# Nanobody design against a Pseudomonadaceae helix-turn-helix protein

The target is a helix-turn-helix protein from Pseudomonadaceae, a fold best known for binding DNA. The sequence used here may be one domain of a longer protein.

Target sequence: MNISQMLKALTDGGMSQNEIAKAIGVSQPTIHRALKGSPMLYESGKRIEQLYAERVAGPAAQAAAA

The binder is a nanobody, a single antibody domain that makes contact mostly through three loops, CDR1 to CDR3.

Starting design: QVQLQESGGGLVQAGGSLRLSCAAAGRTLSTYAVGWFRQAPGKEREFVGTMAWSTGLAYYADSVKGRFIISRDNAKNTVYLQMNSLKPEDTAVYYCAARNLRDRSNYGFDYWGQGTQVTVSS

In silico complex, binder last:
């Protein structure tokens, strides 16, 4: 699981750390530490993966996951 | 603004491998997701996988996980699809596609190549 790379892709794609934090239900400092490689709770990591999939594949990610 | 050109398709035996290339022109892809879709005759176009260009991190459809690998070469502005352990079910026209991640109003892929045929025989 490459959480820091997913977060980097999201920020490179224009989401702020605050926006990501709001989307997955954590604090902005938690996102900042995760970008630097700090571990996250399993459920928070899963939500980041979902957000990442939605951003890079859009509706196709939802269809592929079904 | 972005022009995509696939190459590398052809006929391959089941269990074999094939690498597709997609050369991009017109602009850098640093804020894009770039990837692959496929369409078999009589079926809807199917997501294969995409990659966020800036990190090289890919997301795959379940049907190809562990068999297909997306990569890119920054210097050549090119994305690749390495297809391993090919099955007859992988037979399709493969399309390269690009999506601007900064476009929050549109979740679709805006730029498409012309497609390259992949045929997997038993």
């Amino acid at each position: 699981m490459n959480i820091s790379q997913m977060l980097k892709a999201l920020t490179d794609g224009g989401m702020s750390q605050n926006e990501i934090a709001k989307a997955i239900g954590v604090s902005q400092p938690t996102i900042h530490r995760a970008l630097k490689g700090s571990p996250m709770l399993y459920e928070s990591g899963k939500r980041i993966e979902q957000l990442y999939a939605e951003r890079v594949a859009g509706p196709a990610a939802q269809a592929a996951a079904a | 603004q972005v022009q995509l050109q696939e190459s590398g398709g052809g006929l391959v035996q089941a269990g074999g491998s094939l690498r597709l290339s997609c050369a991009a022109a017109g602009r850098t892809l640093s804020t894009y997701a770039v990837g692959w879709f496929r369409q078999a005759p009589g079926k809807e176009r199917e997501f294969v996988g995409t990659m966020a260009w800036s990190t090289g991190l890919a997301y795959y459809a379940d049907s190809v996980k562990g068999r297909f690998i997306i990569s890119r070469d920054n210097a050549k502005n090119t994305v690749y699809l390495q297809m391993n352990s090919l099955k007859p079910e992988d037979t399709a026209v493969y399309y390269c596609a690009a999506r601007n991640l900064r476009d929050r109003s549109n979740y679709g892929f805006d730029y498409w190549g012309q497609g390259t045929q992949v045929t997997v025989s038993s």

Residues are numbered sequentially along each chain as shown, not by an antibody scheme. Structures and effects alike were computed from models and interface scoring; none of them was measured in the laboratory.

In the starting model, the nanobody sat across two stretches of the target. One was the N-terminal part, from Gln5 to Gly14; the other was the helical segment from Tyr52 to Ala61. CDR2 bridged both. Its Thr55 lay against target Lys8 and Ala9, Leu57 against Gln5, Met6 and Tyr52, and Tyr59 against Ala53 and Ala61, while the side chain of Thr50 hydrogen-bonded to the backbone of Val56. CDR3 brought three arginines. Arg99 and Arg102 hydrogen-bonded to the backbones of Arg55 and Asp12, and Arg104 formed a salt bridge with Glu19. Phe109 packed on Ala57. Each mutant below was built on the current lead and compared with it.

## 1. T55G and L57T

This mutant changed two CDR2 residues of the binder. With T55G and L57T applied, binding to the target was predicted to be greatly reduced, and the starting design stayed the current lead. Thr55 had packed on Lys8 and Ala9, and Leu57 on Gln5, Met6 and Tyr52. The mutant gave no reliable model, so its new contacts are unknown. Glycine has no side chain and threonine is smaller and more polar than leucine, so lost nonpolar contact is a likely reason. The two mutations cannot be separated here.

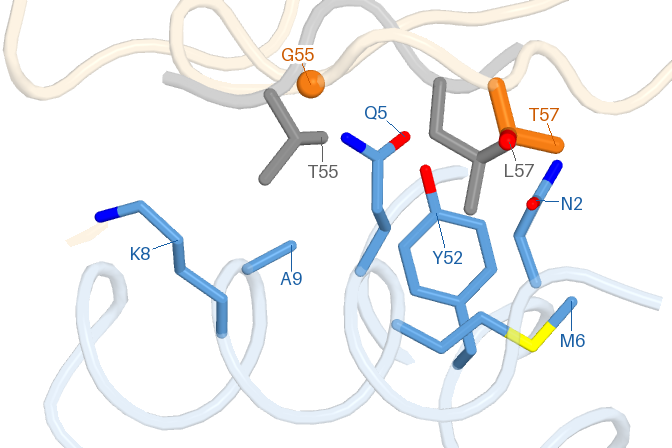
T55G and L57T laid onto the earlier design's pose, near target residues Gln5, Met6, Lys8, Ala9 and Tyr52; the old side chains are gray, the new ones orange and the target's residues blue. Each close-up shows one of several predicted models, with close polar atoms joined by dashes; the text counts only contacts that most of the models share.

## 2. R104E

This mutation reversed a charge in CDR3. For the R104E variant, binding to the target probably deteriorated severely, and the current lead was unchanged. Arg104 had formed a salt bridge with target Glu19, packed on Met15 and hydrogen-bonded to the backbone of Gly14, although it also sat near the like-charged Arg55. No dependable pose was obtained for the mutant. The likely problem is that a glutamate here would place one negative charge near another, that of Glu19.

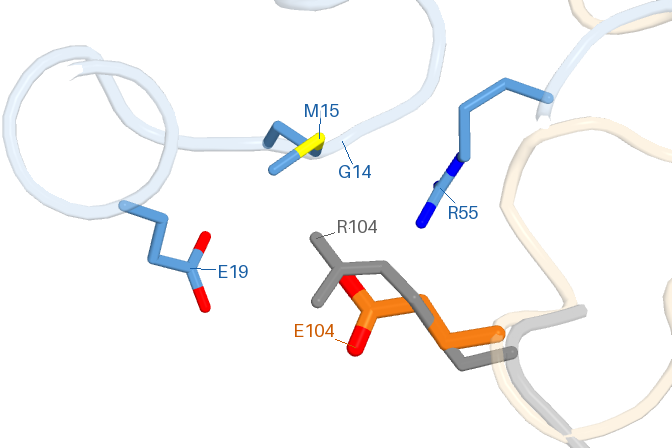
R104E laid onto the earlier design's pose, with target residues Gly14, Met15, Glu19 and Arg55.

## 3. R102H

This mutation replaced another CDR3 arginine. The R102H variant's predicted affinity for the target decreased, and the current lead stayed in place. The side chain of Arg102 had hydrogen-bonded to the backbone of Asp12 and packed on Gly13. Histidine is shorter and carries less positive charge at neutral pH, so it may not have replaced that reach or charge beside the acidic Asp12. The model of the mutant was too uncertain to show what histidine did instead.

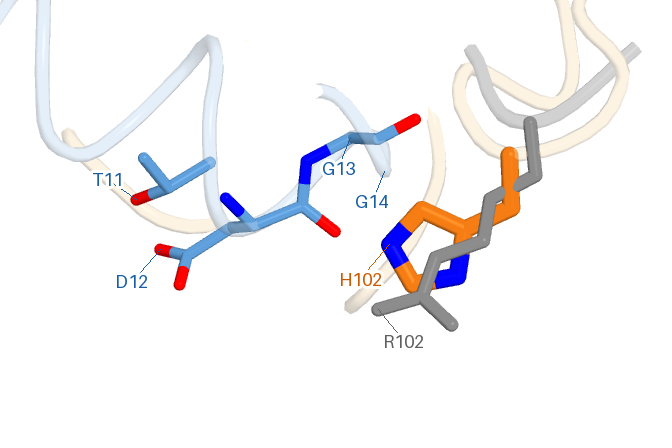
R102H laid onto the earlier design's pose, with target residues Thr11, Asp12, Gly13 and Gly14.

## 4. Y59F and R102Y

One mutation fell in CDR2 and the other in CDR3. With Y59F and R102Y applied, binding to the target was presumably reduced, so neither was carried forward. Tyr59 had packed on Ala53 and Ala61, and phenylalanine keeps the aromatic ring while losing the hydroxyl. Arg102 had held the backbone of Asp12, and tyrosine removes its positive charge. Since R102H alone had also been predicted to weaken binding, the change at 102 is a plausible contributor, but this mutant does not isolate it, and its pose was unreliable.

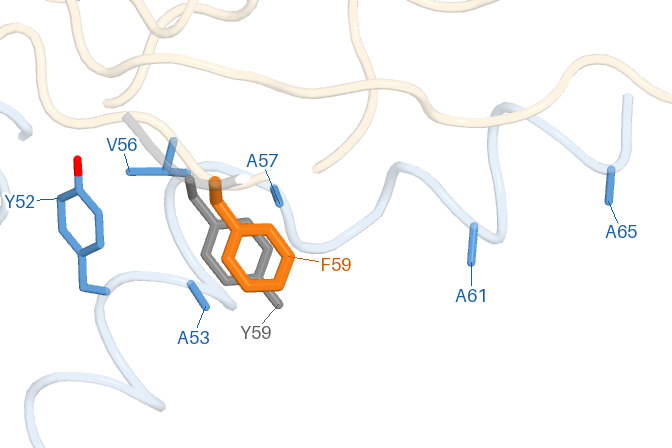
Y59F, with target residues Tyr52, Ala53, Val56, Ala57, Ala61 and Ala65.

## 5. T55V and F109Y

This mutant paired a CDR2 mutation with one in CDR3. For the T55V and F109Y variant, binding to the target probably persisted about unchanged, and the current lead was kept. Val55 packed on Lys8 and Ala9, just as Thr55 had. Tyr109 still packed on Ala57 and added a side-chain hydrogen bond to the backbone of Val56. Meanwhile, Thr50 lost its own hydrogen bond to that backbone and merely packed on Val56. One polar contact may therefore have been exchanged for another.

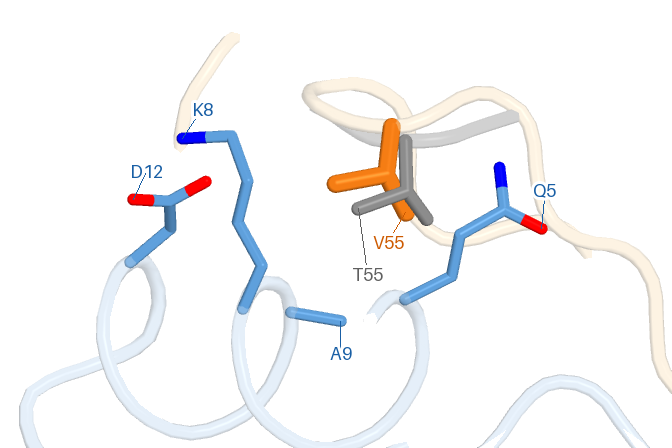
T55V, with target residues Gln5, Lys8, Ala9 and Asp12.

## 6. T55V

Here the CDR2 mutation was made alone. The T55V variant's predicted affinity for the target increased, and it became the current lead. Val55 kept the contacts with Lys8 and Ala9 and also reached Gln5. The backbone of binder Ala52 gained a hydrogen bond to target Tyr52, although Tyr59 lost its contact with Ala61 and Leu101 its contact with Val56. Valine is close to threonine in size but fully nonpolar, which may suit packing on Ala9 and the aliphatic part of Lys8. Beside the previous mutant, this result suggests that F109Y had offset a benefit from T55V.

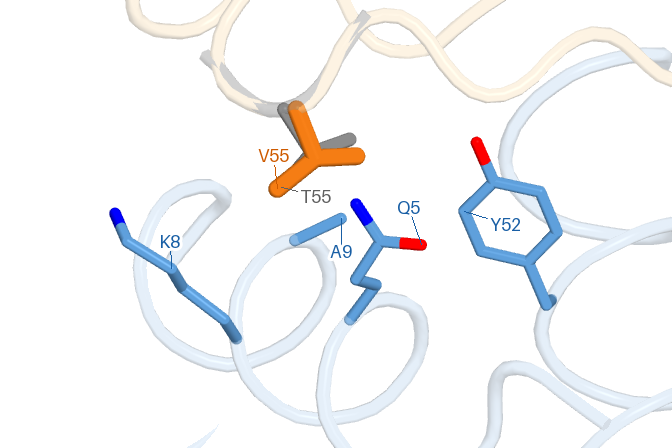
T55V, with target residues Gln5, Lys8, Ala9 and Tyr52.

## 7. S30N and Y107P

These mutations lay in CDR1 and CDR3. With S30N and Y107P applied, binding to the target was presumably enhanced, and both were carried into the current lead. Position 30 had no steady contact with the target either as serine or as asparagine. Tyr107 had packed on Pro59, whereas Pro107 made only slight contact with Gly58 and Pro59. The direct contacts thus do not explain the gain, and it cannot be assigned to either mutation.

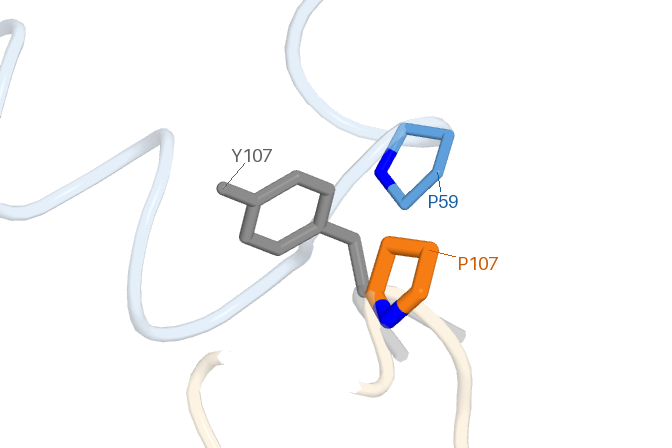
Y107P, with target residue Pro59.

## 8. T50D and P107A

This mutant altered CDR2 and the recently changed position in CDR3. For the T50D and P107A variant, binding to the target probably deteriorated severely, and the current lead remained. The side chain of Thr50 had hydrogen-bonded to the backbone of Val56, in a largely nonpolar stretch of the target. Aspartate brings a negative charge there, a likely penalty. Pro107 had made only a light contact, so its replacement seems the less probable cause, but the mutations were not tested apart and the pose was not trustworthy.

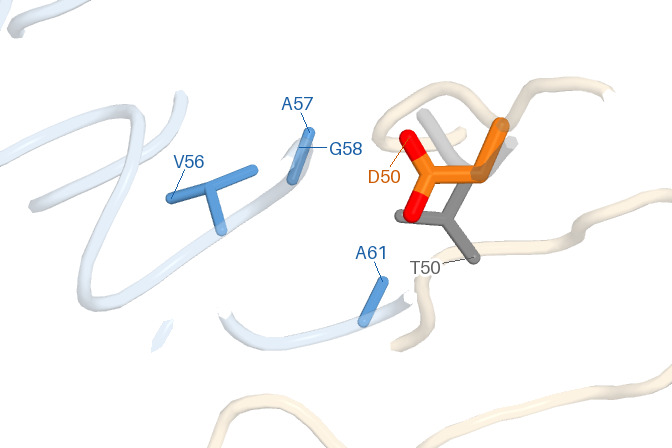
T50D, with target residues Val56, Ala57, Gly58 and Ala61.

## 9. A33G and M51L

Both mutations were conservative in size, one in CDR1 and one in CDR2. The A33G and M51L variant's predicted affinity for the target decreased, so the current lead was kept. Ala33 had packed on Val56, and Gly33 made no steady contact. Met51 had lightly touched Tyr52 and Val56, and Leu51 kept only the touch on Tyr52. Losing small nonpolar contacts with Val56 may explain the decline, though the share of each mutation is unknown.

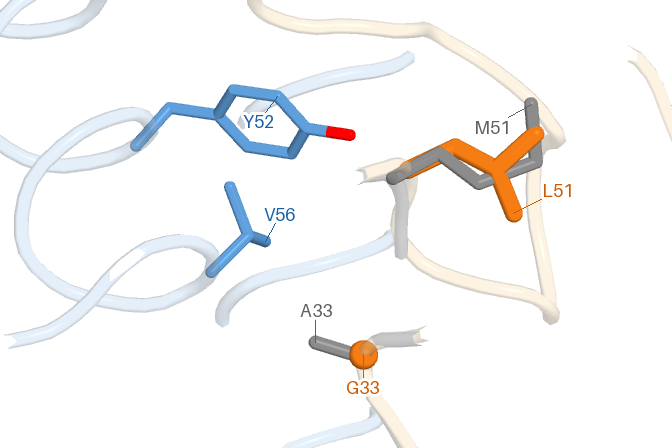
A33G and M51L, with target residues Tyr52 and Val56.

## 10. G108Y

This mutation put a large aromatic side chain into CDR3. With G108Y applied, binding to the target was presumably maintained at about the same level, and the current lead was not replaced. Gly108 had no steady contact, while Tyr108 packed on Pro59. Around it, framework Phe37 gained contact with Ala60, Phe47 moved from Ala60 to Ala61, and Leu101 lost its packing on Arg55. The new aromatic contact may have been balanced by these shifts.

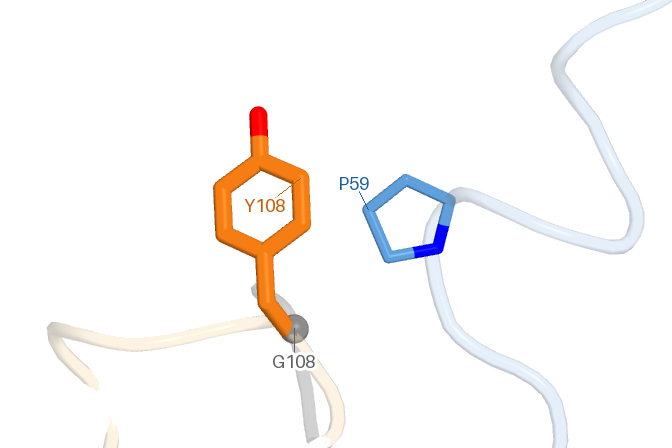
G108Y, with target residue Pro59.

## 11. V55F and F109M

This mutant enlarged a CDR2 side chain and replaced an aromatic one in CDR3. For the V55F and F109M variant, binding to the target probably deteriorated severely, and the current lead stood. Val55 had packed on Gln5, Lys8 and Ala9, and Phe109 on Ala57. Phenylalanine may be too bulky for the place valine occupied, while methionine gives up the aromatic ring at 109. Without a reliable pose or separate tests, neither can be blamed alone.

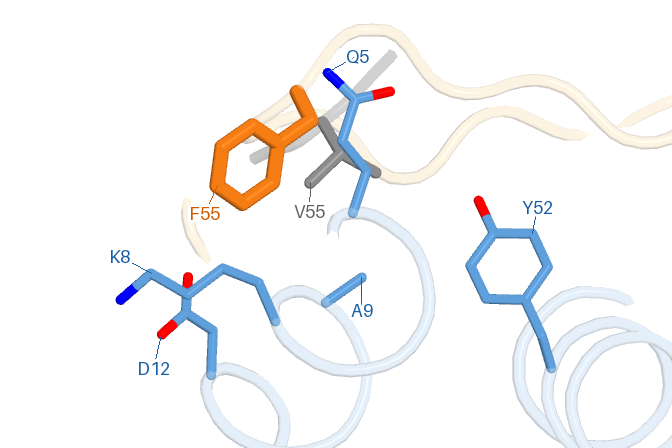
V55F, with target residues Gln5, Lys8, Ala9, Asp12 and Tyr52.

## 12. A52S and F109Y

Each of these mutations added a hydroxyl, in CDR2 and CDR3 respectively. The A52S and F109Y variant's predicted affinity for the target decreased, and the current lead was retained. Ser52 still packed on target Tyr52 but lost the backbone hydrogen bond that Ala52 had made to it. Tyr109 only grazed Val56, Ala57 and Ala60, where Phe109 had packed on Ala57. Thr50 also gave up its hydrogen bond to the backbone of Val56. Added polarity against a nonpolar surface may have contributed, but the pair leaves the cause open.

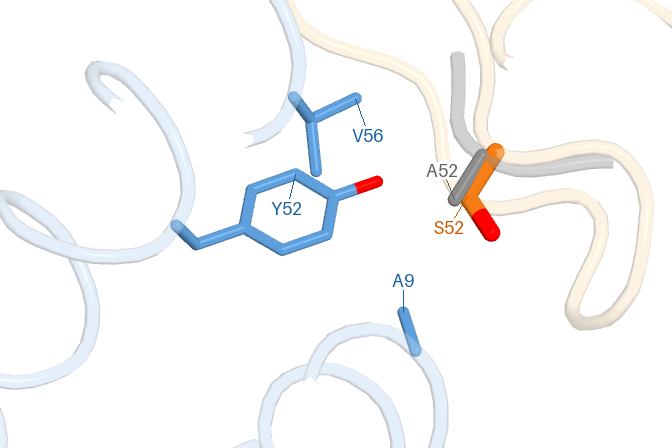
A52S, with target residues Ala9, Tyr52 and Val56.

## 13. L101A and P107L

Both mutations were in CDR3. With L101A and P107L applied, binding to the target was presumably reduced by a large margin, and the current lead was unchanged. Leu101 had packed on Arg55 and made a backbone hydrogen bond to it; Ala101 only brushed Gly13 and Arg55. Leu107 packed on Pro59 more firmly than Pro107 had. The smaller side chain at 101 is the likelier cause, since contact at 107 grew, but the mutations were not separated.

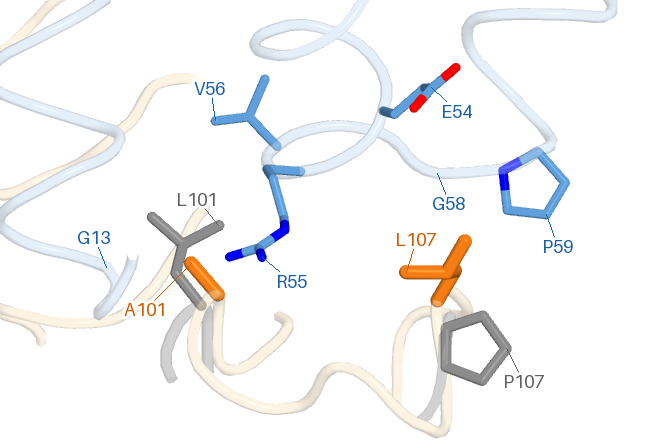
L101A and P107L, with target residues Gly13, Glu54, Arg55, Val56, Gly58 and Pro59.

## 14. F109Y

This mutation was now tested by itself on the current lead. For the F109Y variant, binding to the target probably deteriorated, and phenylalanine was kept. Phe109 had packed on Ala57, whereas Tyr109 touched Val56, Ala57 and Ala60 only lightly. Thr50 again exchanged its hydrogen bond to the backbone of Val56 for packing. The added hydroxyl probably fits this nonpolar patch less well than a plain aromatic ring.

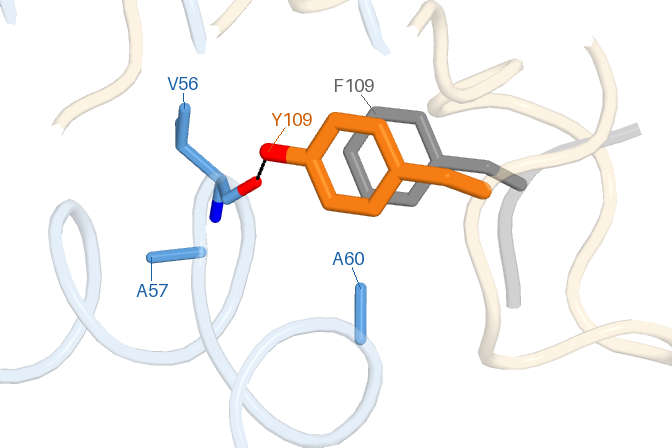
F109Y, with target residues Val56, Ala57 and Ala60.

## 15. Y59P

This CDR2 mutation replaced an aromatic residue with a compact, rigid one. The Y59P variant's predicted affinity for the target decreased, so Tyr59 stayed in the current lead. Tyr59 had packed on Ala53, Ala57 and Ala61. Pro59 of the binder kept Ala53, gained Val56 and lost the other two. Contact shifted rather than disappeared, so the contacts alone do not clearly account for the loss.

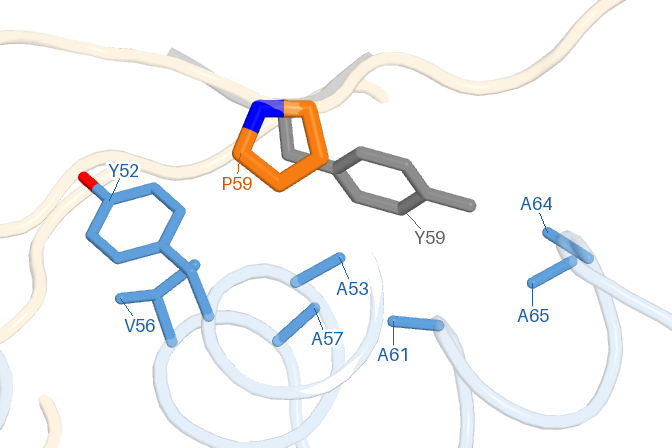
Y59P, with target residues Tyr52, Ala53, Val56, Ala57, Ala61, Ala64 and Ala65.

## 16. Y59F and P107T

This mutant changed CDR2 and CDR3 together. With Y59F and P107T applied, binding to the target was presumably reduced, and the current lead remained. Phe59 kept the packing of Tyr59 on Ala53, Ala57 and Ala61 and added Ala64. Thr107 kept a faint contact with Pro59 but lost the one with Gly58. Framework Phe37 and Phe47 even gained contacts, so the interface does not explain the decline, and its source remains unassigned.

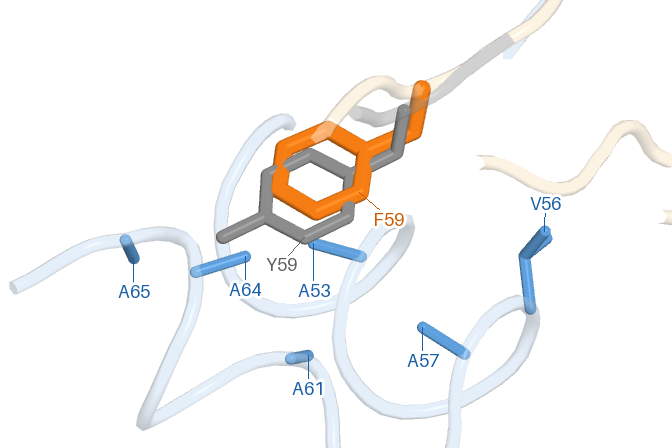
Y59F, with target residues Ala53, Val56, Ala57, Ala61, Ala64 and Ala65.

## 17. Y59V and R104L

This mutant placed aliphatic side chains in CDR2 and CDR3. For the Y59V and R104L variant, binding to the target probably improved, and it became the current lead. Val59 packed on Tyr52, Ala53 and Val56, in place of Tyr59's contacts with Ala53, Ala57 and Ala61. Leu104 kept packing on Arg55 but gave up the salt bridge with Glu19. It also removed a positive charge near Arg55, which may have offset that loss. The contribution of each mutation is unknown.

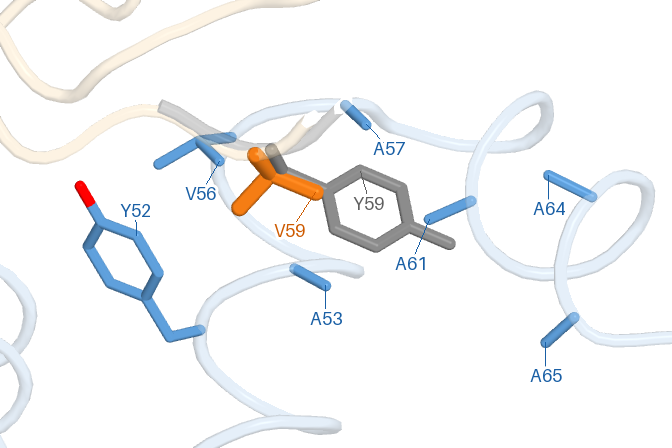
Y59V, with target residues Tyr52, Ala53, Val56, Ala57, Ala61, Ala64 and Ala65.

## The final design

The last mutant was the overall best. It carried S30N, T55V, Y59V, R104L and Y107P, and was predicted to bind far better than the starting design, with moderate confidence in its modelled interface.

Final design: QVQLQESGGGLVQAGGSLRLSCAAAGRTLNTYAVGWFRQAPGKEREFVGTMAWSVGLAVYADSVKGRFIISRDNAKNTVYLQMNSLKPEDTAVYYCAARNLRDLSNPGFDYWGQGTQVTVSS

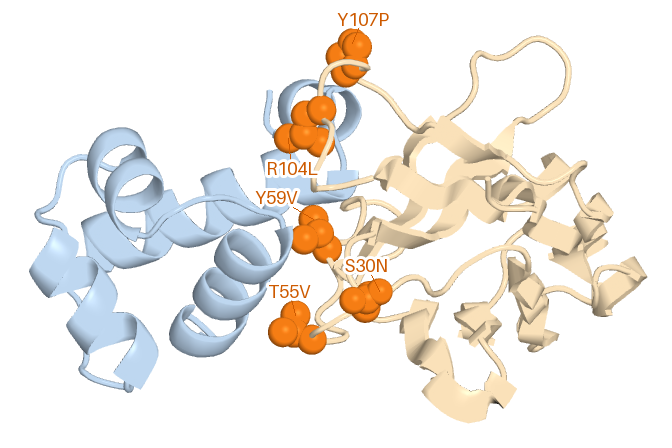
The whole final complex, with the target in pale blue, the binder in pale orange and the side chains that differ from the start as orange spheres.

## What this target wants from a binder

The predictions favor a mostly nonpolar CDR2 with a few well-placed polar contacts. At 55, a compact aliphatic side chain suits Lys8 and Ala9: valine alone improved on threonine, while glycine and phenylalanine appeared only in pairs that fared far worse. Leucine at 57 is worth keeping for its contact with the N-terminal stretch and Tyr52. At 59, valine came with a gain, though alongside R104L; proline alone did worse. Threonine at 50 should keep its hold on the Val56 backbone, and a negative charge there looks risky.

In CDR3, Arg102 is best kept for Asp12 and Gly13, since histidine alone was predicted to weaken binding. Phe109 suits the patch around Ala57 better than tyrosine. Leu101 probably matters for packing near Arg55, though its only replacement was tested in a pair. At 104, glutamate should be avoided near Glu19, while leucine seems acceptable, at least together with Val59. Position 107 is less clear: proline arrived with a gain that its contacts do not explain. Filling the space at 108 with tyrosine brought new contact but no predicted benefit, a reminder that more contact does not by itself mean tighter binding.